Nanobody designs against a Chloroflexota bacterium cyclase

Target, the cyclase or possibly one domain of it: MVKVIVQHRVIDYDRWLPVFTDHESVRRRHGAIGHSISREIADRNSVVIVNEFATVDGARAFSQDPSLPAAMAAGGVDGVPHVWIADDAETRTY

Starting nanobody, numbered sequentially along the chain: QVQLVESGGGLVQPGRSLRLSCAASGYPIDHIIMAWYRQAPGKQRELVASILNDVDPKYADSVKGRFTISRDNGKNTVYLQMNSLKPEDTAVYYCNVWWGLYWGQGTQVTVSS

Predicted starting complex, target first:
Amino acid sequence: MVKVIVQHRVIDYDRWLPVFTDHESVRRRHGAIGHSISREIADRNSVVIVNEFATVDGARAFSQDPSLPAAMAAGGVDGVPHVWIADDAETRTY
Amino acid sequence: QVQLVESGGGLVQPGRSLRLSCAASGYPIDHIIMAWYRQAPGKQRELVASILNDVDPKYADSVKGRFTISRDNGKNTVYLQMNSLKPEDTAVYYCNVWWGLYWGQGTQVTVSS
Repeated sequence: MVKVIVQHRVIDYDRWLPVFTDHESVRRRHGAIGHSISREIADRNSVVIVNEFATVDGARAFSQDPSLPAAMAAGGVDGVPHVWIADDAETRTY
Repeated sequence: QVQLVESGGGLVQPGRSLRLSCAASGYPIDHIIMAWYRQAPGKQRELVASILNDVDPKYADSVKGRFTISRDNGKNTVYLQMNSLKPEDTAVYYCNVWWGLYWGQGTQVTVSS
């Protein structure tokens, strides 16, 4: 499994969330199989998204999908998004 | 705040080369998707190339094989090497933080005999 991890700030989480949700078809076209959204405790408008992809090629294609700049603007992304693409090395539950 | 300053444009003859630089300041460009766009007179801006550190660069079909995007994170700088320039490459070239919509002020490239 491959993760695309994104961190960015948003002006307003309640404005951002519907836009992120509506963008799901683009993620799924590239082979996304799920996601999680976390909001930073100290800054509720700092958002960390972990997207799960079936393949590295799908993750790479999603990260450079031409619809992303417009979706980021519509969702009120405020600042510079940071992006990591990584293979799963270990997953454990305690 | 990220600030982007492009340089290296100019007037050149067809078939020659130019190297554009985009100096970023105010924030490290590590883990940021960087891109070059261009805008010819009367046209919309078009994506030329984009790069993320851990993936292959992407290119517009019109520049594949002629242009190379690269980055030097130690200098916080992105480059566009433009070889075999054609009159059709004449445009203002813009550096961009692709997802964040931050733009530089642009550098003019003119290719004519």

Nothing here was measured; all structures and binding effects are computed predictions.

Design 1. The verdict on I33V, L52F and D54T was greatly reduced predicted binding. In the parent sequence, I33 (CDR1) had rested against target S63, and L52 (CDR2) against target V83 and I85, while D54 had no stable partner. The variant could not be placed reliably on the target, so no mutation could be singled out.

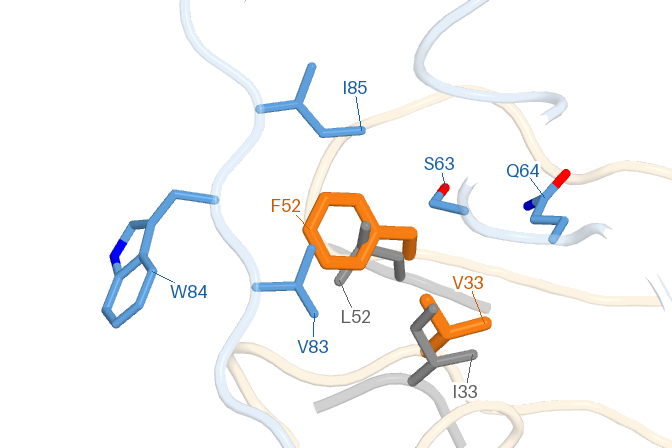
L52F and I33V near target S63, Q64, V83, W84 and I85, with old side chains gray, new ones orange and target residues blue. The close-ups each come from a single predicted structure, whose polar contacts are dashed; some don't hold up in repeat predictions, and the text doesn't count them.

Design 2. All told, the D54W variant was predicted to bind more weakly. Neither aspartate nor tryptophan made lasting contact from this CDR2 position, and binder Y102 lost its contact with target G79. The large ring gained nothing, though the contacts did not clearly explain the decline.

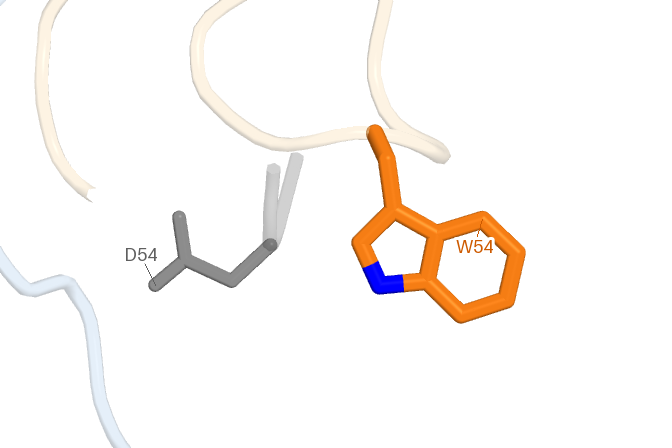
D54W, with the old binder laid onto the new pose and no target residue close enough to draw.

Design 3. It seemed from the model that the K58R variant bound about as strongly as the parent sequence. Arginine kept this CDR2 position's contact with target Q64 and also reached target A61. Binder V55 gained target I85, while binder Y102 lost target G79. The two long, positive side chains appeared interchangeable, and K58 stayed.

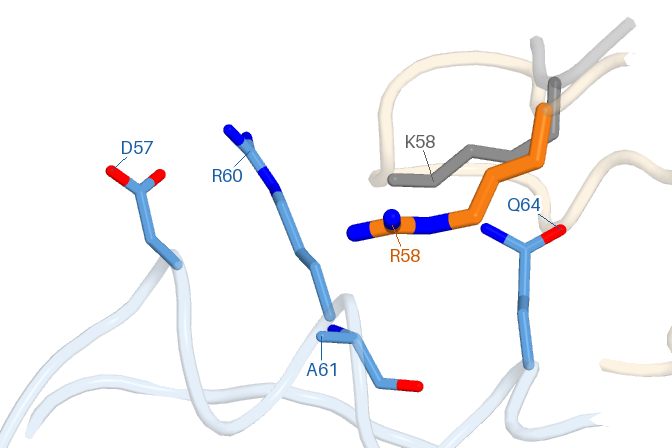
K58R beside target D57, R60, A61 and Q64.

Design 4. The L101I variant gave predicted affinity parity. Neither isomer engaged the target consistently from this CDR3 position, which probably explained the indifference. Binder W98 lost its contact with target L68 at no evident cost, and L101 stayed.

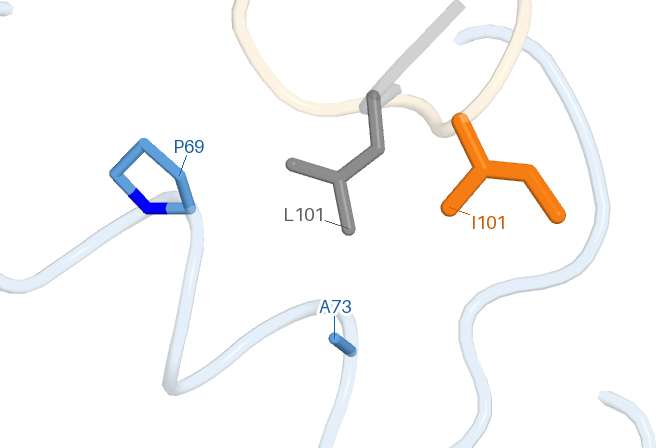
L101I near target P69 and A73.

Design 5. With H31V, the binder's engagement with the target was expected to be severely impaired. H31 in CDR1 had lain against target H82 and W84, hydrogen bonded to W84, and paired its backbone with that of target V83. With valine, no dependable pose emerged. Valine has neither a flat ring nor side-chain hydrogen bonding groups, so the histidine probably helped secure CDR1 along this target strand.

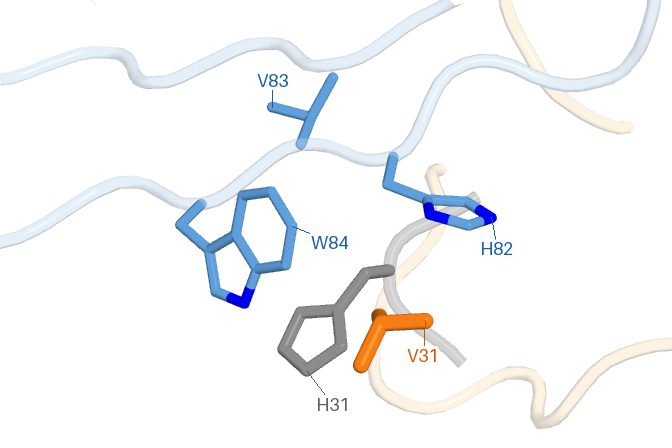
H31V beside target H82, V83 and W84.

Design 6. The verdict on I32Y, L52M and L101Y was sharply reduced predicted binding. Binder I32 (CDR1) had contacted target V80, L52 had contacted target V83 and I85, and L101 had been free. The variant's placement was too uncertain to read new contacts. As in design 1, L52 had been replaced, but the accompanying mutations left the cause open.

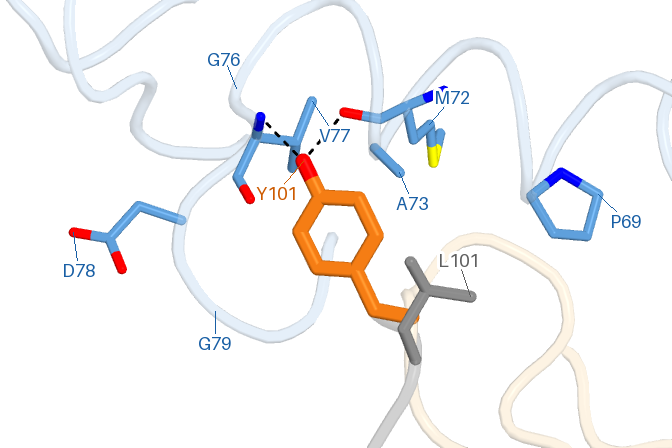
L101Y near target P69, M72, A73 and the G76 to G79 stretch.

Design 7. All told, the K58N, W98G variant was predicted to bind more strongly, and it became the parent sequence. Binder N58 still met target Q64. In CDR3, W98 had covered target Q64, D65, P66, L68 and P69, whereas G98 only grazed target P81. Binder Y27 gained target V80 and V55 gained target I85, while H31 lost target H82 and S50 lost its hydrogen bond to target Q64.

Binder W99, originally against target P81 alone, now also lay among target S63, L68, P69, M72 and V83. Removing one tryptophan may have let its neighbor settle into this largely hydrophobic site, although neither mutation was tested alone.

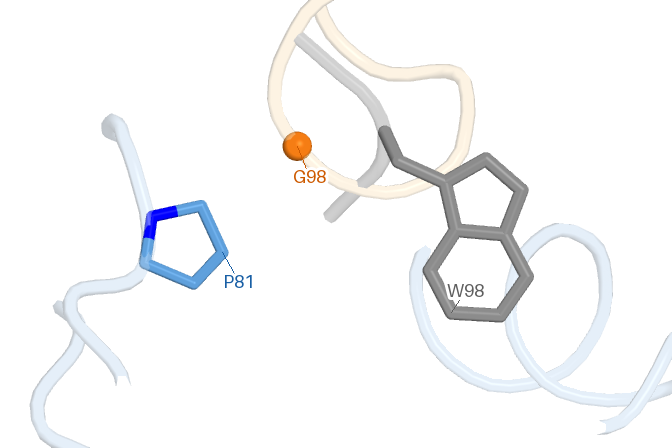
W98G near target P81, with the old binder laid onto the new pose.

Design 8. It seemed from the model that the S50A, L52F, Y102R variant bound less strongly than the parent sequence. In CDR2, A50 only brushed target Q64, as serine had, and F52 kept leucine's contacts with target V83 and I85. In CDR3, Y102 had rested on target V80, which R102 scarcely reached. Trading an aromatic ring for a charge beside valine was a plausible but unisolated cause.

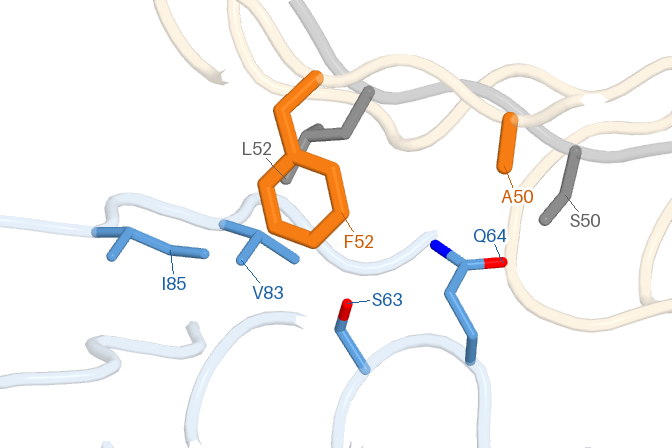
L52F and S50A near target S63, Q64, V83 and I85.

Design 9. The I32Y variant gave a predicted affinity loss. Tyrosine kept the contact with target V80 and added target H82, and binder D56 gained target R60. However, binder Y27 lost target V80. The larger ring may have displaced its CDR1 neighbor, so a wider reach did not by itself help.

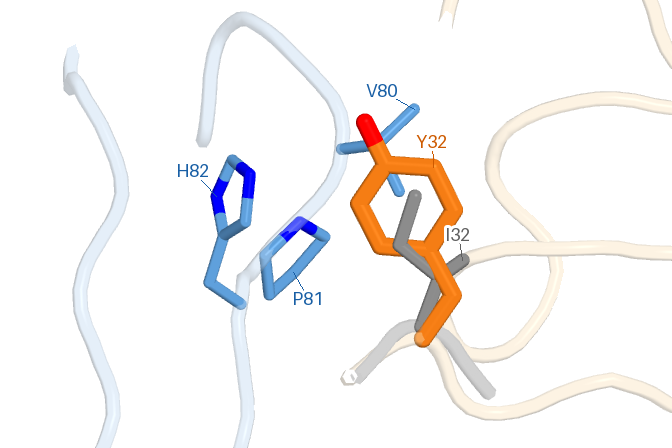
I32Y beside target V80, P81 and H82.

Design 10. With G98Q, the binder's engagement was expected to be impaired. Glutamine made only glancing contacts with target S63, Q64 and P69. Binder I33 gained target S63 and V83, and S50 regained its hydrogen bond to target Q64, but W99 lost target P69. This fitted the idea that a side chain at position 98, whether tryptophan or glutamine, hindered the seating of W99.

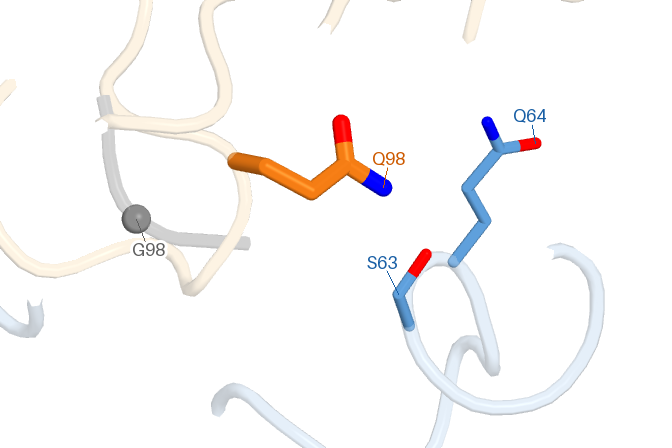
G98Q near target S63 and Q64, with the old binder laid onto the new pose.

Design 11. The verdict on H31V with W99M was greatly reduced predicted binding. Binder H31 had held target V83 and W84. W99 had filled the site lined by target L68, P69, M72, P81 and V83, and hydrogen bonded to the backbone of target S63. No trustworthy pose remained. Methionine lacks the indole's broad face and NH donor, but H31V alone had been similarly damaging, so the cost of W99M was unknown.

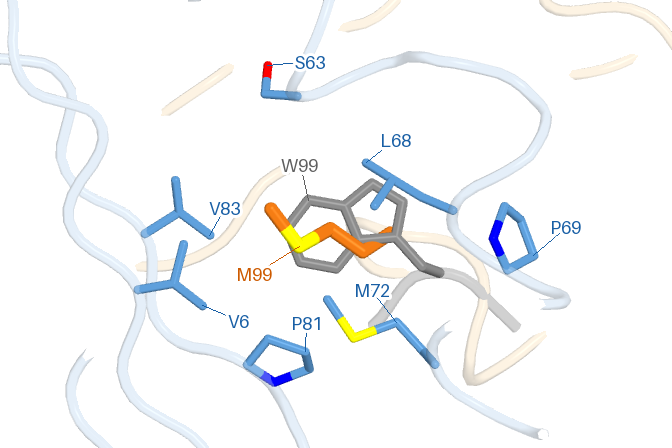
W99M among target V6, S63, L68, P69, M72, P81 and V83.

Design 12. All told, the I32Y, D56S, L101Q variant was predicted to bind about the same, and it was not kept. Binder Y32 again added target H82 while Y27 lost target V80. In CDR2, D56 had skimmed target R60 and Q64, and S56 skimmed only R60. Binder L101 had by now settled against target V77 and P81; glutamine kept V77, traded P81 for G79 and hydrogen bonded to the G79 backbone. Binder W99 gained target V6. The other mutations apparently offset the cost of I32Y.

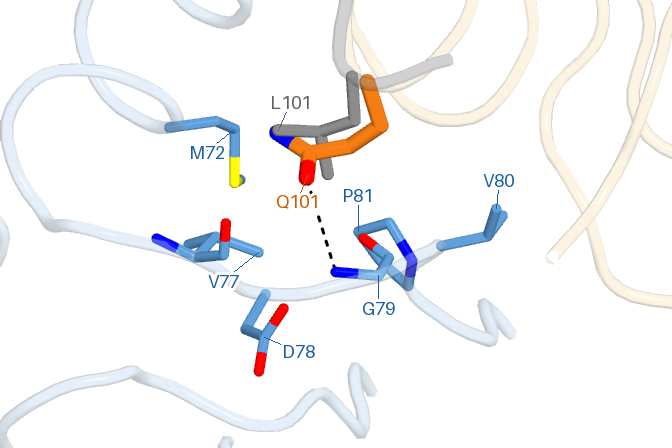
L101Q beside target M72 and the V77 to P81 loop.

Design 13. It seemed from the model that the I32Y, N53V, D56S variant bound more strongly than the parent sequence, and all three mutations were carried forward. In CDR2, N53 had lacked a stable partner, whereas V53 lay against target V83, W84 and I85, a hydrophobic stretch suited to valine. Binder S56 rested on target R60 and made a backbone hydrogen bond to target Q64, and Y32 spanned target V80 and H82.

Binder L52 gave up target V83 and gained R60, which binder V55 released. Binder I33 gained target V83, H31 regained target H82, and Y27 lost target V80. Comparison with design 12 pointed toward N53V, but the two also differed at position 101.

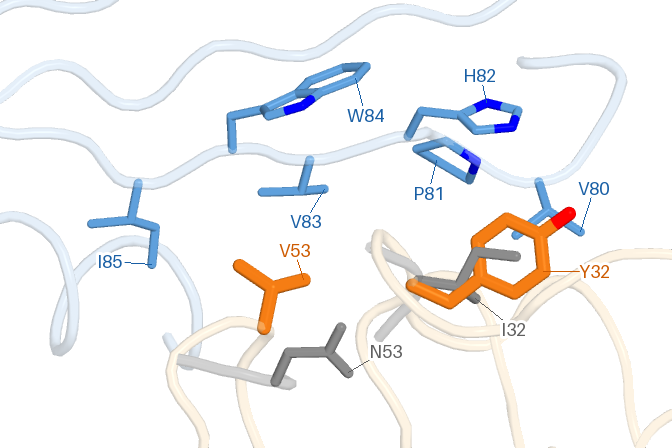
I32Y and N53V along target V80 to I85.

Design 14. The L52M, S56P variant gave a large predicted affinity loss. Binder L52 had bridged target R60, S63, Q64 and I85; methionine kept S63 and I85 and added V83, but lost the other two. P56 preserved serine's contacts. Binder D54 and V55 picked up target R60, while V53 lost target V83 and I85, and I33 lost V83. Either mutation could have shifted CDR2 and pulled V53 from the hydrophobic strand.

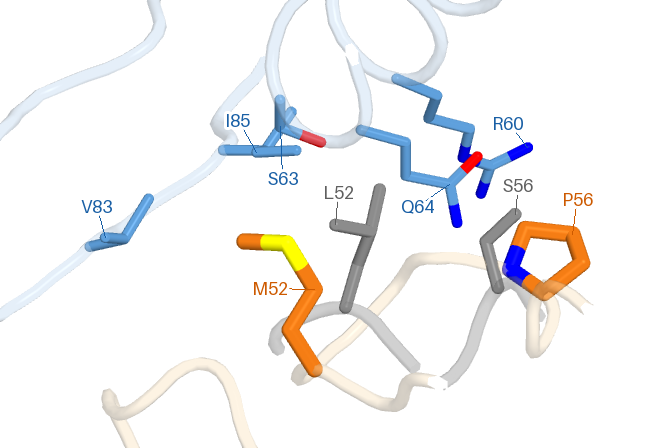
L52M and S56P near target R60, S63, Q64, V83 and I85.

Design 15. With V55T, the binder's engagement was expected to be enhanced, and this became the parent sequence. Neither residue at this CDR2 position held a persistent target contact. Binder Y27 gained target H82, and framework V2 lost target V80. The contacts did not explain the gain, though a hydroxyl may suit an exposed position better than a methyl.

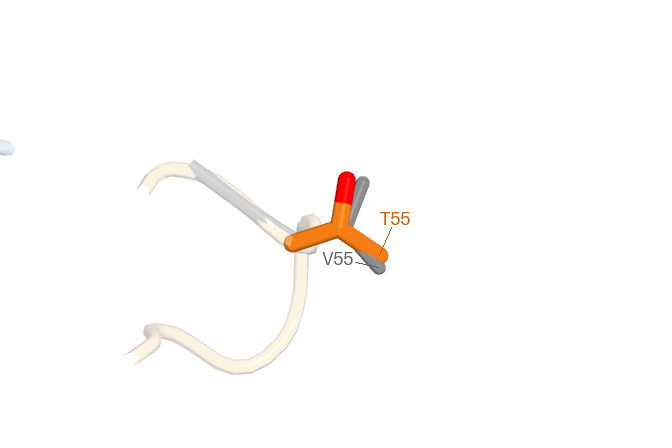
V55T, with no target residue close enough to draw.

Design 16. The verdict on L52F, N58E and L101P was sharply reduced predicted binding, with no credible pose. Binder L52 had contacted target R60, S63, Q64 and I85, N58 had met target Q64, and L101 had covered target M72, V77 and P81. Added bulk, a new negative charge or a proline constraining CDR3 could each have been responsible.

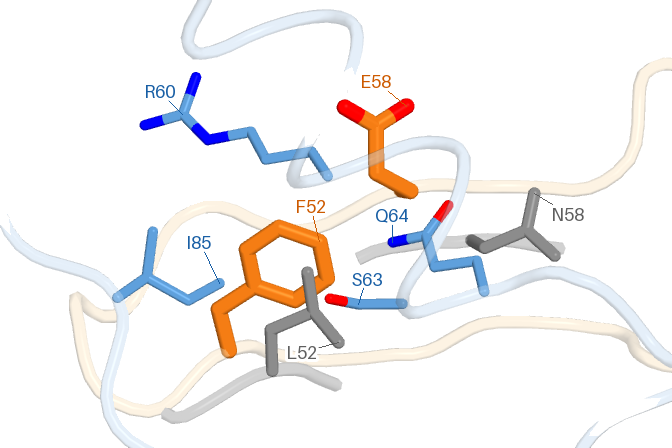
L52F and N58E near target R60, S63, Q64 and I85.

Design 17. All told, the Y32F, S50T, G100P variant was predicted to bind far more weakly. Binder F32 kept target V80 and H82, and T50 hydrogen bonded to target Q64, which serine had only grazed. In CDR3, P100 lost glycine's faint contact with target P69. Neighboring W99 lost target V6 and V83 and its hydrogen bond to the target S63 backbone. Proline may have stiffened the loop and unseated the tryptophan, though it was not tested alone.

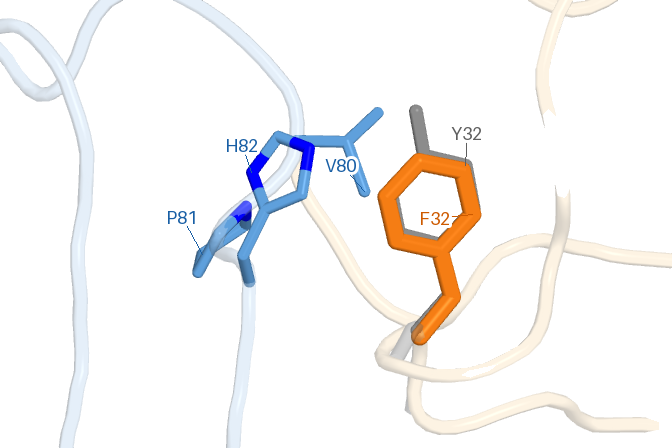
Y32F beside target V80, P81 and H82.

Design 15 was the best overall, carrying I32Y, N53V, V55T, D56S, K58N and W98G. It was predicted to bind far better than the starting nanobody, with a confidently modelled interface.

Final sequence: QVQLVESGGGLVQPGRSLRLSCAASGYPIDHYIMAWYRQAPGKQRELVASILVDTSPNYADSVKGRFTISRDNGKNTVYLQMNSLKPEDTAVYYCNVGWGLYWGQGTQVTVSS

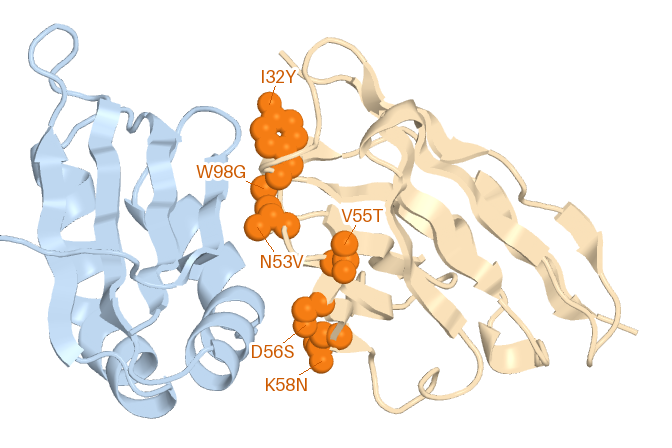
The final complex, with the target pale blue, the binder pale orange and side chains that differ from the start as orange spheres.

The predictions favored a binder that held both the target's H82 to I85 strand and the hydrophobic site beside it. Along the strand, they favored histidine at binder position 31, hydrogen bonding to target V83 and W84, and aliphatic I33 and V53 against target V83. Binder Y32 covered target V80 and H82, but was favorable only in combination. In the hydrophobic site, they favored tryptophan at 99, flanked by glycines, reaching target V6, L68, P69, M72, P81 and V83 and bonding to the S63 backbone. Binder V97, L101 and aromatic Y102 covered the target's V77 to P81 loop.

Toward the target helix bearing R60 and Q64, the predictions favored leucine at binder position 52 and small polar residues at 55, 56 and 58, with binder D54 forming a salt bridge to R60. They argued against H31V, D54W and restoring a large side chain at 98. Replacing L52 or putting proline at 56, 100 or 101 also always fared poorly, although these were only tried alongside other mutations.